# Reading a nanobody interface, one mutant at a time

The target is methionine--tRNA ligase subunit beta from Desulfovibrio.

Target sequence: ALQQEAPAEKAPKAAPAAEGQSGEISFDQFKAVEMRAGTVVVAEKHPNADRILRLEIDFDEGQPRQILSGLADYYKPEELVGKQVIAVLNLAPRKIRGLMSNGMVLTAEKDGKLSVLTPAAPVPNGSQIA

Starting nanobody (numbered sequentially, not by an antibody scheme): QVQLVESGGGSVQAGGSLRLSCAASGTTSSIYAMGWFRQAPGKEREGVAALRVRTGTTYYADSVKGRFTVSLDNAKNTVYLQMNSLKPEDTALYYCAAVDWFTANYHNDELYDYWGQGTQVTVSA

The two are predicted to dock like this:
């Protein structure tokens, strides 16, 4: 059975794939993270912030999903429209400066350099990441 | 809820060193990143240094690179800012901040939800 979000159940889980080392995760833990590719259809500065972008991203869910991301120092909005990105979709929503963010766009960052993650070639919106 | 308490501020002559501490309490297992910010009188608050808790990835403002080091003691839920070769321009109120699930641009104060009350650092010529 799927791991339930209902909190009262204390049943033992199936043995984790990891051998108990710190920092390792089981495959079941990895599978719990829902990641998809989607296309940015709207990008603009957050109306109440200087360094946050408001994105609407098409994951083939019937309507675009709003995600807020701290990308304004690294990308102009017009660079992102039409670009495919990878995001985590099953994080709890967060309100940031008055707007809701319903996911997290994945980035690579080191030494002041930041880049959004994108498929090497175009994929259908909603494509699962593995 | 996360609470942050800074300590270690004070007065020092130029060229000196200080070590700031920020003790986190509450639901600290949820903290994703911690950062140090500073605000001098009449200036905007600026990011100084930041650290992603799980990976140890760090960011430093150009004005402090090579002089300041951010570090984390997970056992104590405490982040430190070691400040060496201090200059009068480093005089400011220093704040510790934390965020519990957001990524990208860790030096961006607009992404941080939890803030300490600040500790004063004064560097005399």
């Amino acid at each position: 059975a799927l791991q339930q979000e209902a909190p009262a159940e204390k049943a033992p889980k199936a043995a984790p794939a990891a051998e108990g080392q710190s920092g390792e995760i089981s495959f079941d833990q990895f599978k719990a993270v829902e990641m998809r590719a989607g296309t940015v259809v709207v990008a603009e500065k957050h109306p109440n912030a200087d360094r946050i972008l408001r994105l609407e991203i098409d994951f083939d869910e019937g309507q675009p999903r709003q995600i807020l991301s701290g990308l304004a120092d690294y990308y102009k909005p017009e660079e992102l429209v039409g670009k495919q990105v990878i995001a985590v979709l099953n994080l709890a929503p967060r309100k940031i400066r008055g707007l809701m963010s319903n996911g997290m766009v994945l980035t690579a960052e080191k030494d002041g350099k930041l880049s959004v993650l994108t498929p090497a070639a175009p994929v259908p919106n909603g494509s699962q990441i593995a | 809820q996360v609470q942050l308490v800074e300590s270690g501020g004070g007065s020092v002559q130029a060229g000196g060193s200080l070590r700031l501490s920020c003790a986190a309490s509450g639901t600290t297992s949820s903290i994703y990143a911690m950062g140090w910010f500073r605000q001098a009188p009449g200036k905007e608050r600026e990011g100084v240094a930041a650290l992603r808790v799980r990976t140890g990835t760090t960011y430093y403002a150009d004005s402090v690179k090579g002089r300041f080091t951010v570090s984390l003691d997970n056992a104590k839920n405490t982040v430190y800012l070691q400040m060496n070769s201090l200059k009068p321009e480093d005089t400011a109120l220093y704040y510790c901040a934390a965020v519990d699930w957001f990524t990208a641009n860790y030096h961006n104060d607009e992404l941080y939800d939890y803030w300490g009350q600040g500790t004063q650092v004064t560097v005399s010529a």

Every structure and binding outcome here comes from computation, not experiment.

## CDR3 around target R51 and I52

Can I order D100F with L111V without worrying about losing binding?

Yes, predicted binding holds about steady. Binder D100 forms a salt bridge with target R94, whereas phenylalanine finds no lasting partner. Valine keeps leucine's contact with target I52 and adds a backbone hydrogen bond to R94. The pose shifts: binder W101 and F102 gain contacts, while N108 and D109 let go of target R51. These changes may cancel out, and the starting design remains the baseline.

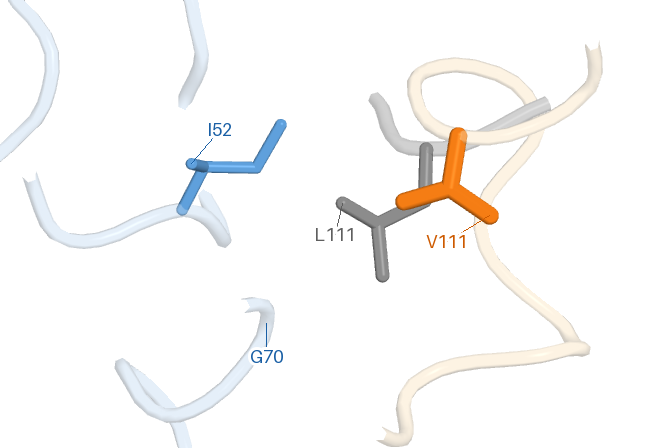
L111V near target I52 and G70, with the old side chain gray, the new one orange and target residues blue. Dashes in these pictures mark polar contacts in a single prediction; the description keeps to bonds found in a majority of the models.

How should the D109K, L111W mutant rank against the baseline?

Far below it in predicted binding. Lysine puts a positive charge where binder D109 pairs with target R51, and tryptophan adds bulk where L111 rests against target I52. No reliable pose emerges, so repulsion and crowding are only plausible explanations. Neither replacement is kept.

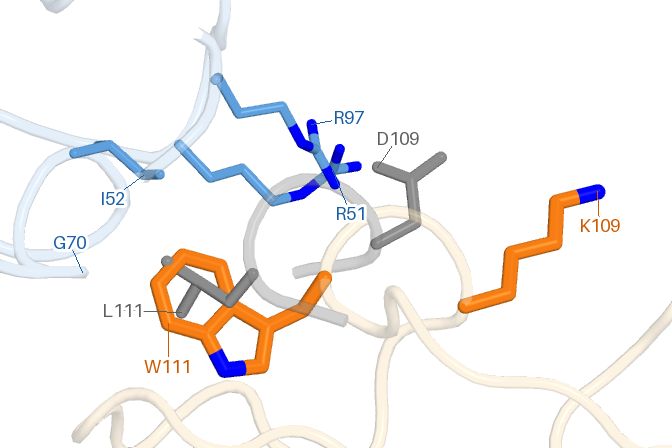
L111W and D109K with target R51, I52, G70 and R97.

True or false: L111P would boost affinity for the target.

False; predicted affinity goes down, and the mutant is set aside without a dependable pose. Leucine and valine both lie against target I52 from this position. Proline is also nonpolar, but it restricts the backbone and lacks an amide hydrogen, which may disturb the loop.

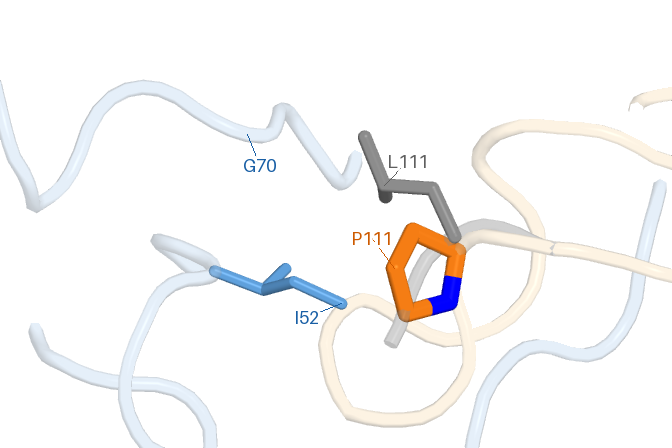
L111P laid onto the earlier design's pose, near target I52 and G70.

Would D109Y with E110P be a step backward?

Yes, a large one in the predictions, so both are dropped. Tyrosine cannot reproduce binder D109's salt bridge to target R51. Binder E110 nestles among target A49, D50, I52 and R97 and hydrogen-bonds to the backbone of D50 and R51, an arrangement proline is unlikely to preserve. The mutant's placement is uncertain, and the blame cannot be divided.

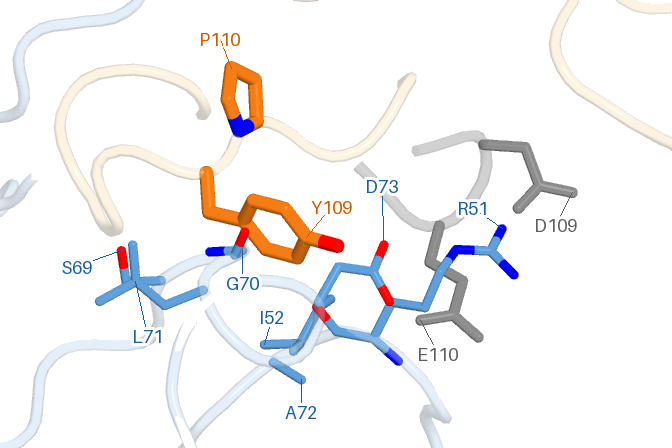
E110P and D109Y laid onto the earlier design's pose, near target R51, I52 and S69 through D73.

Is N105R with E110D safe to order without losing binding?

No, binding is expected to drop sharply, and the baseline stands. Binder N105 touches target G70 and Y74 and hydrogen-bonds to D73 and the G70 backbone; arginine may be too long there. Aspartate keeps binder E110's charge but may fall short of the backbone of target D50 and R51. With no trustworthy pose, either replacement could be responsible.

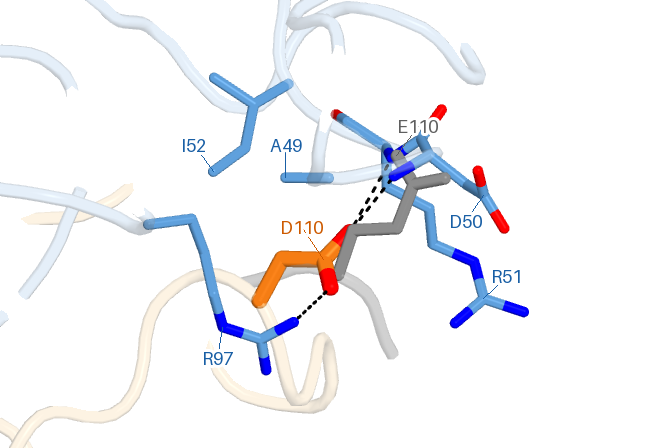
E110D with target A49, D50, R51, I52 and R97.

Where should N108R rank relative to the baseline?

Far below it, as computed, so asparagine stays. Binder N108 hydrogen-bonds to the backbone of target R51. Arginine brings a long, positive side chain toward another arginine, which may explain why the model cannot place this mutant with confidence.

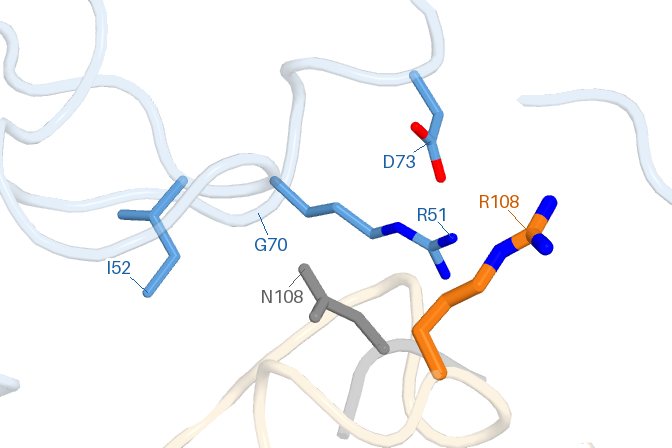
N108R with target R51, I52, G70 and D73.

## CDR3 around target R94 and M104

True or false: W101E with F102P would raise affinity.

True, predicted affinity goes up, and this mutant becomes the baseline. Binder W101 lies against target L91 and R94; glutamate retains contact with R94, whose positive charge may suit it, although no salt bridge appears. Binder F102 has no lasting contact, whereas proline settles against target M104 and may stiffen the loop.

The pose also shifts. Binder Y59, A104 and N105 gain contacts with target G112, T107 and E109, respectively. Binder D100 loses its salt bridge to R94, and N105 its hydrogen bond to target D73. The credit belongs to the two replacements together.

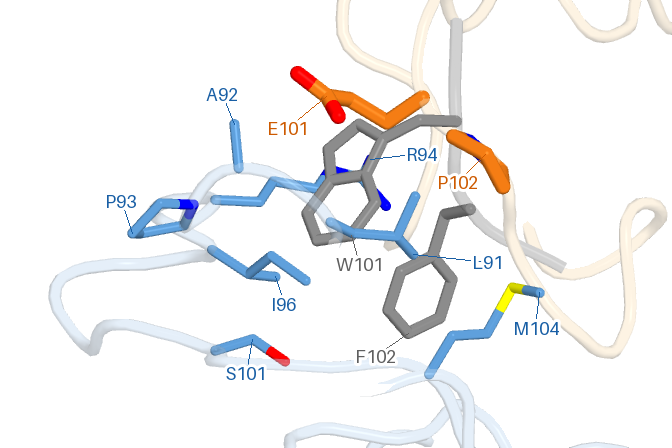
W101E and F102P near target L91, R94, I96 and M104.

Would D113S set this binder back?

Yes, modelled binding worsens, so aspartate stays. Binder D113's salt bridge with target R94 becomes a neutral hydrogen bond. Binder L111 gains contact with target G70, but binder Y59, A104 and Y106 lose contacts elsewhere. The result suggests that R94 prefers a charged partner here.

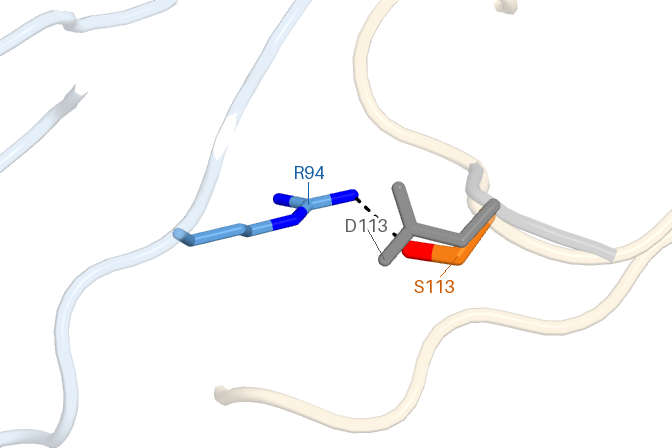
D113S beside target R94, with the old binder laid onto the new pose.

Can I order A104N with N105V and expect to keep binding?

Yes, binding is predicted to improve, making this the new baseline. Binder A104 simply touches target T107. Asparagine keeps that contact and adds hydrogen bonds to T107 and the backbone of target V105. Next door, valine rests against target G70, giving up binder N105's hydrogen bonds to target G70 and E109 and its contact with L114. Binder Y59 and Y106 also lose contacts. The new bonds at 104 may outweigh these losses, but neither replacement is tested alone.

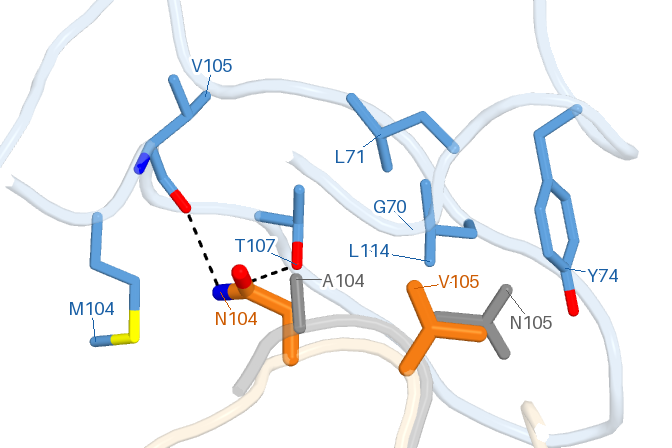
A104N and N105V near target G70, Y74, V105, T107 and L114.

How should N104R rank against the baseline?

Far below it in the predictions, with no convincing pose, and it is discarded. Binder N104 bonds to target T107 and the backbone of target V105. Arginine can donate hydrogen bonds too, but is probably too long for a site that accepts alanine and asparagine.

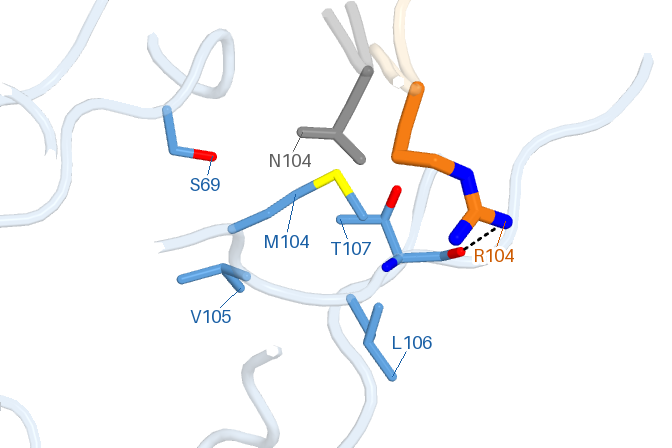
N104R with target S69 and M104 through T107.

True or false: T103I would strengthen binding.

True, computed binding improves, and I103 joins the baseline. Both threonine and isoleucine only graze target R94 and M104, so direct contacts do not explain the gain. Nearby, binder V105 moves from target G70 to Y74, and binder L111 trades target I96 for G70. Isoleucine may therefore act by adjusting how the loop sits.

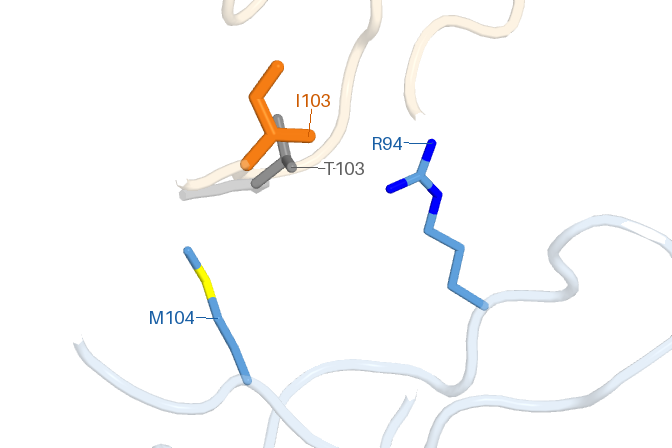
T103I near target R94 and M104.

Would N104L with L111K be a step backward?

Yes, predicted binding worsens greatly, and neither is kept. Leucine cannot make binder N104's side-chain hydrogen bonds to target T107 and the target V105 backbone. Lysine introduces a positive charge where binder L111 touches target I52 and G70 and makes a backbone hydrogen bond to R94. Either mismatch could matter, but there is no credible pose to inspect.

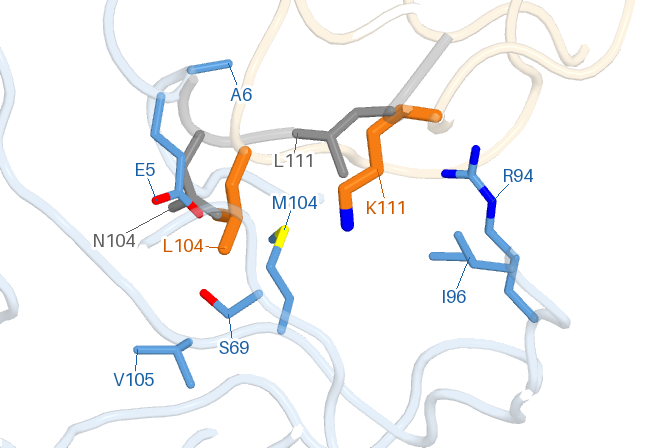
N104L and L111K near target S69, R94, I96, M104 and V105.

## CDR1 and CDR2

Can I order S29D with R54K without risking binding?

Yes, binding is expected to stay about the same, and the baseline is unchanged. Binder position 29, in CDR1, has no stable target contact as either serine or aspartate. In CDR2, R54 only brushes target S22, G23 and E24, and lysine loses that touch. Binder V105 also loses contact with target Y74, at no evident cost.

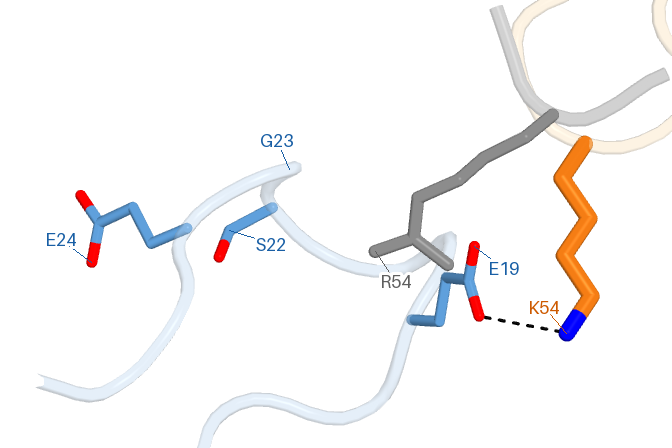
R54K near target E19, S22, G23 and E24.

Where should S29D alone rank?

About level with the baseline in predicted binding, so it is not carried forward. Neither side chain engages the target, which fits the neutral result. Binder N104's hydrogen bond to the backbone of target V105 disappears, suggesting that this bond is not essential by itself.

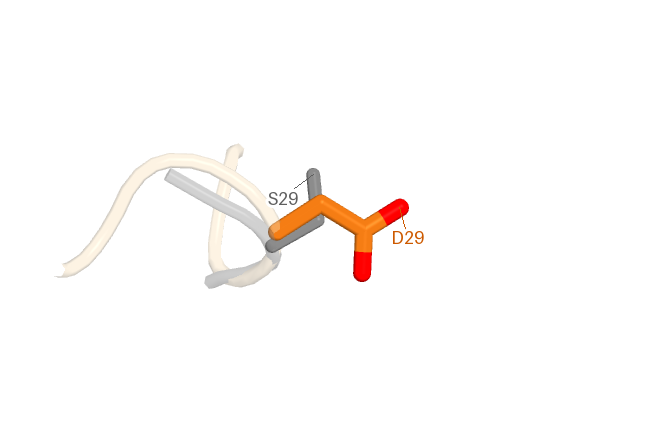
S29D, with no target residue close enough to be drawn.

True or false: Y32N would boost affinity.

True, predicted affinity rises, and the replacement is kept. Neither tyrosine nor asparagine at this CDR1 position makes a lasting target contact, so contacts leave the gain unexplained. The pose shifts, which suggests an indirect effect on how the binder's loops meet the target.

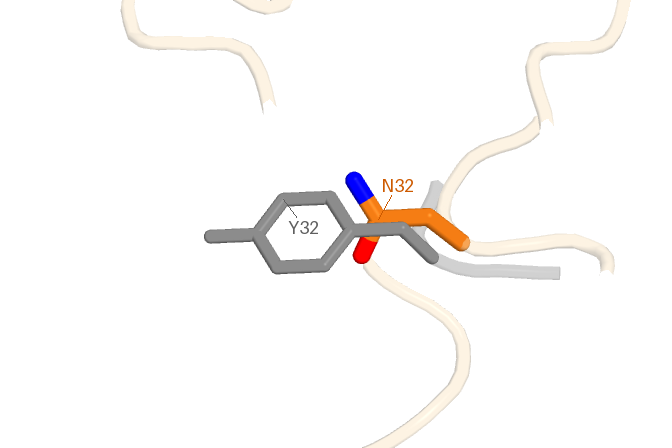
Y32N, with no target residue close enough to be drawn.

## The whole interface

The best design carries Y32N, W101E, F102P, T103I, A104N and N105V. Its predicted binding is far better than that of the start, and its interface is modelled with confidence.

Final sequence: QVQLVESGGGSVQAGGSLRLSCAASGTTSSINAMGWFRQAPGKEREGVAALRVRTGTTYYADSVKGRFTVSLDNAKNTVYLQMNSLKPEDTALYYCAAVDEPINVYHNDELYDYWGQGTQVTVSA

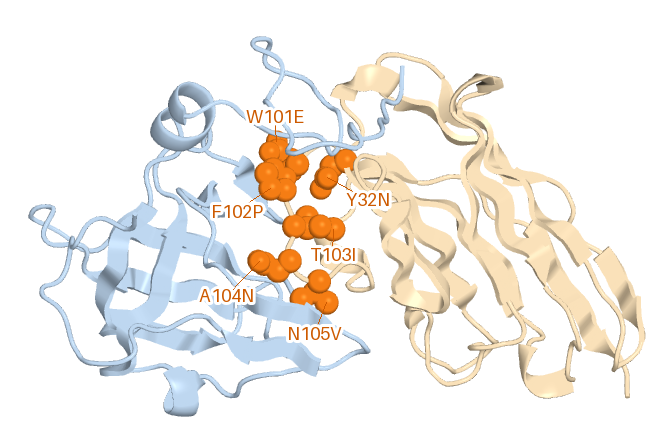
The final complex, with the target pale blue, the binder pale orange and side chains that differ from the start as orange spheres.

The predictions favor a CDR3 that offers acidic partners to the target's arginines. In the final model, binder D109 pairs with R51, E110 with R51 and R97, and D113 with R94; framework E44 also pairs with R51. Of these, only D113 is tested alone, and it does better than serine. Binder E110 also bonds to the backbone of target D50 and R51, despite lying near D50's negative charge.

Compact polar side chains suit the exposed target backbone. Binder N108 bonds to target R51 and G70, and binder N104 to target V105 and the nearby T107. Modest nonpolar side chains cover the rest: binder L111 on target I52 and G70, P102 on target L91 and M104, and V105 on target Y74, which binder H107 also engages. The predictions further favor E101 against target R94, in combination with P102, and both I103 and N32, whose effects appear indirect.

They argue against arginine at binder 104 or 108, proline at 111 and serine at 113. Combinations that remove D109's charge, alter E110, or put tryptophan or lysine at 111 also fare poorly, although those replacements are never tested singly.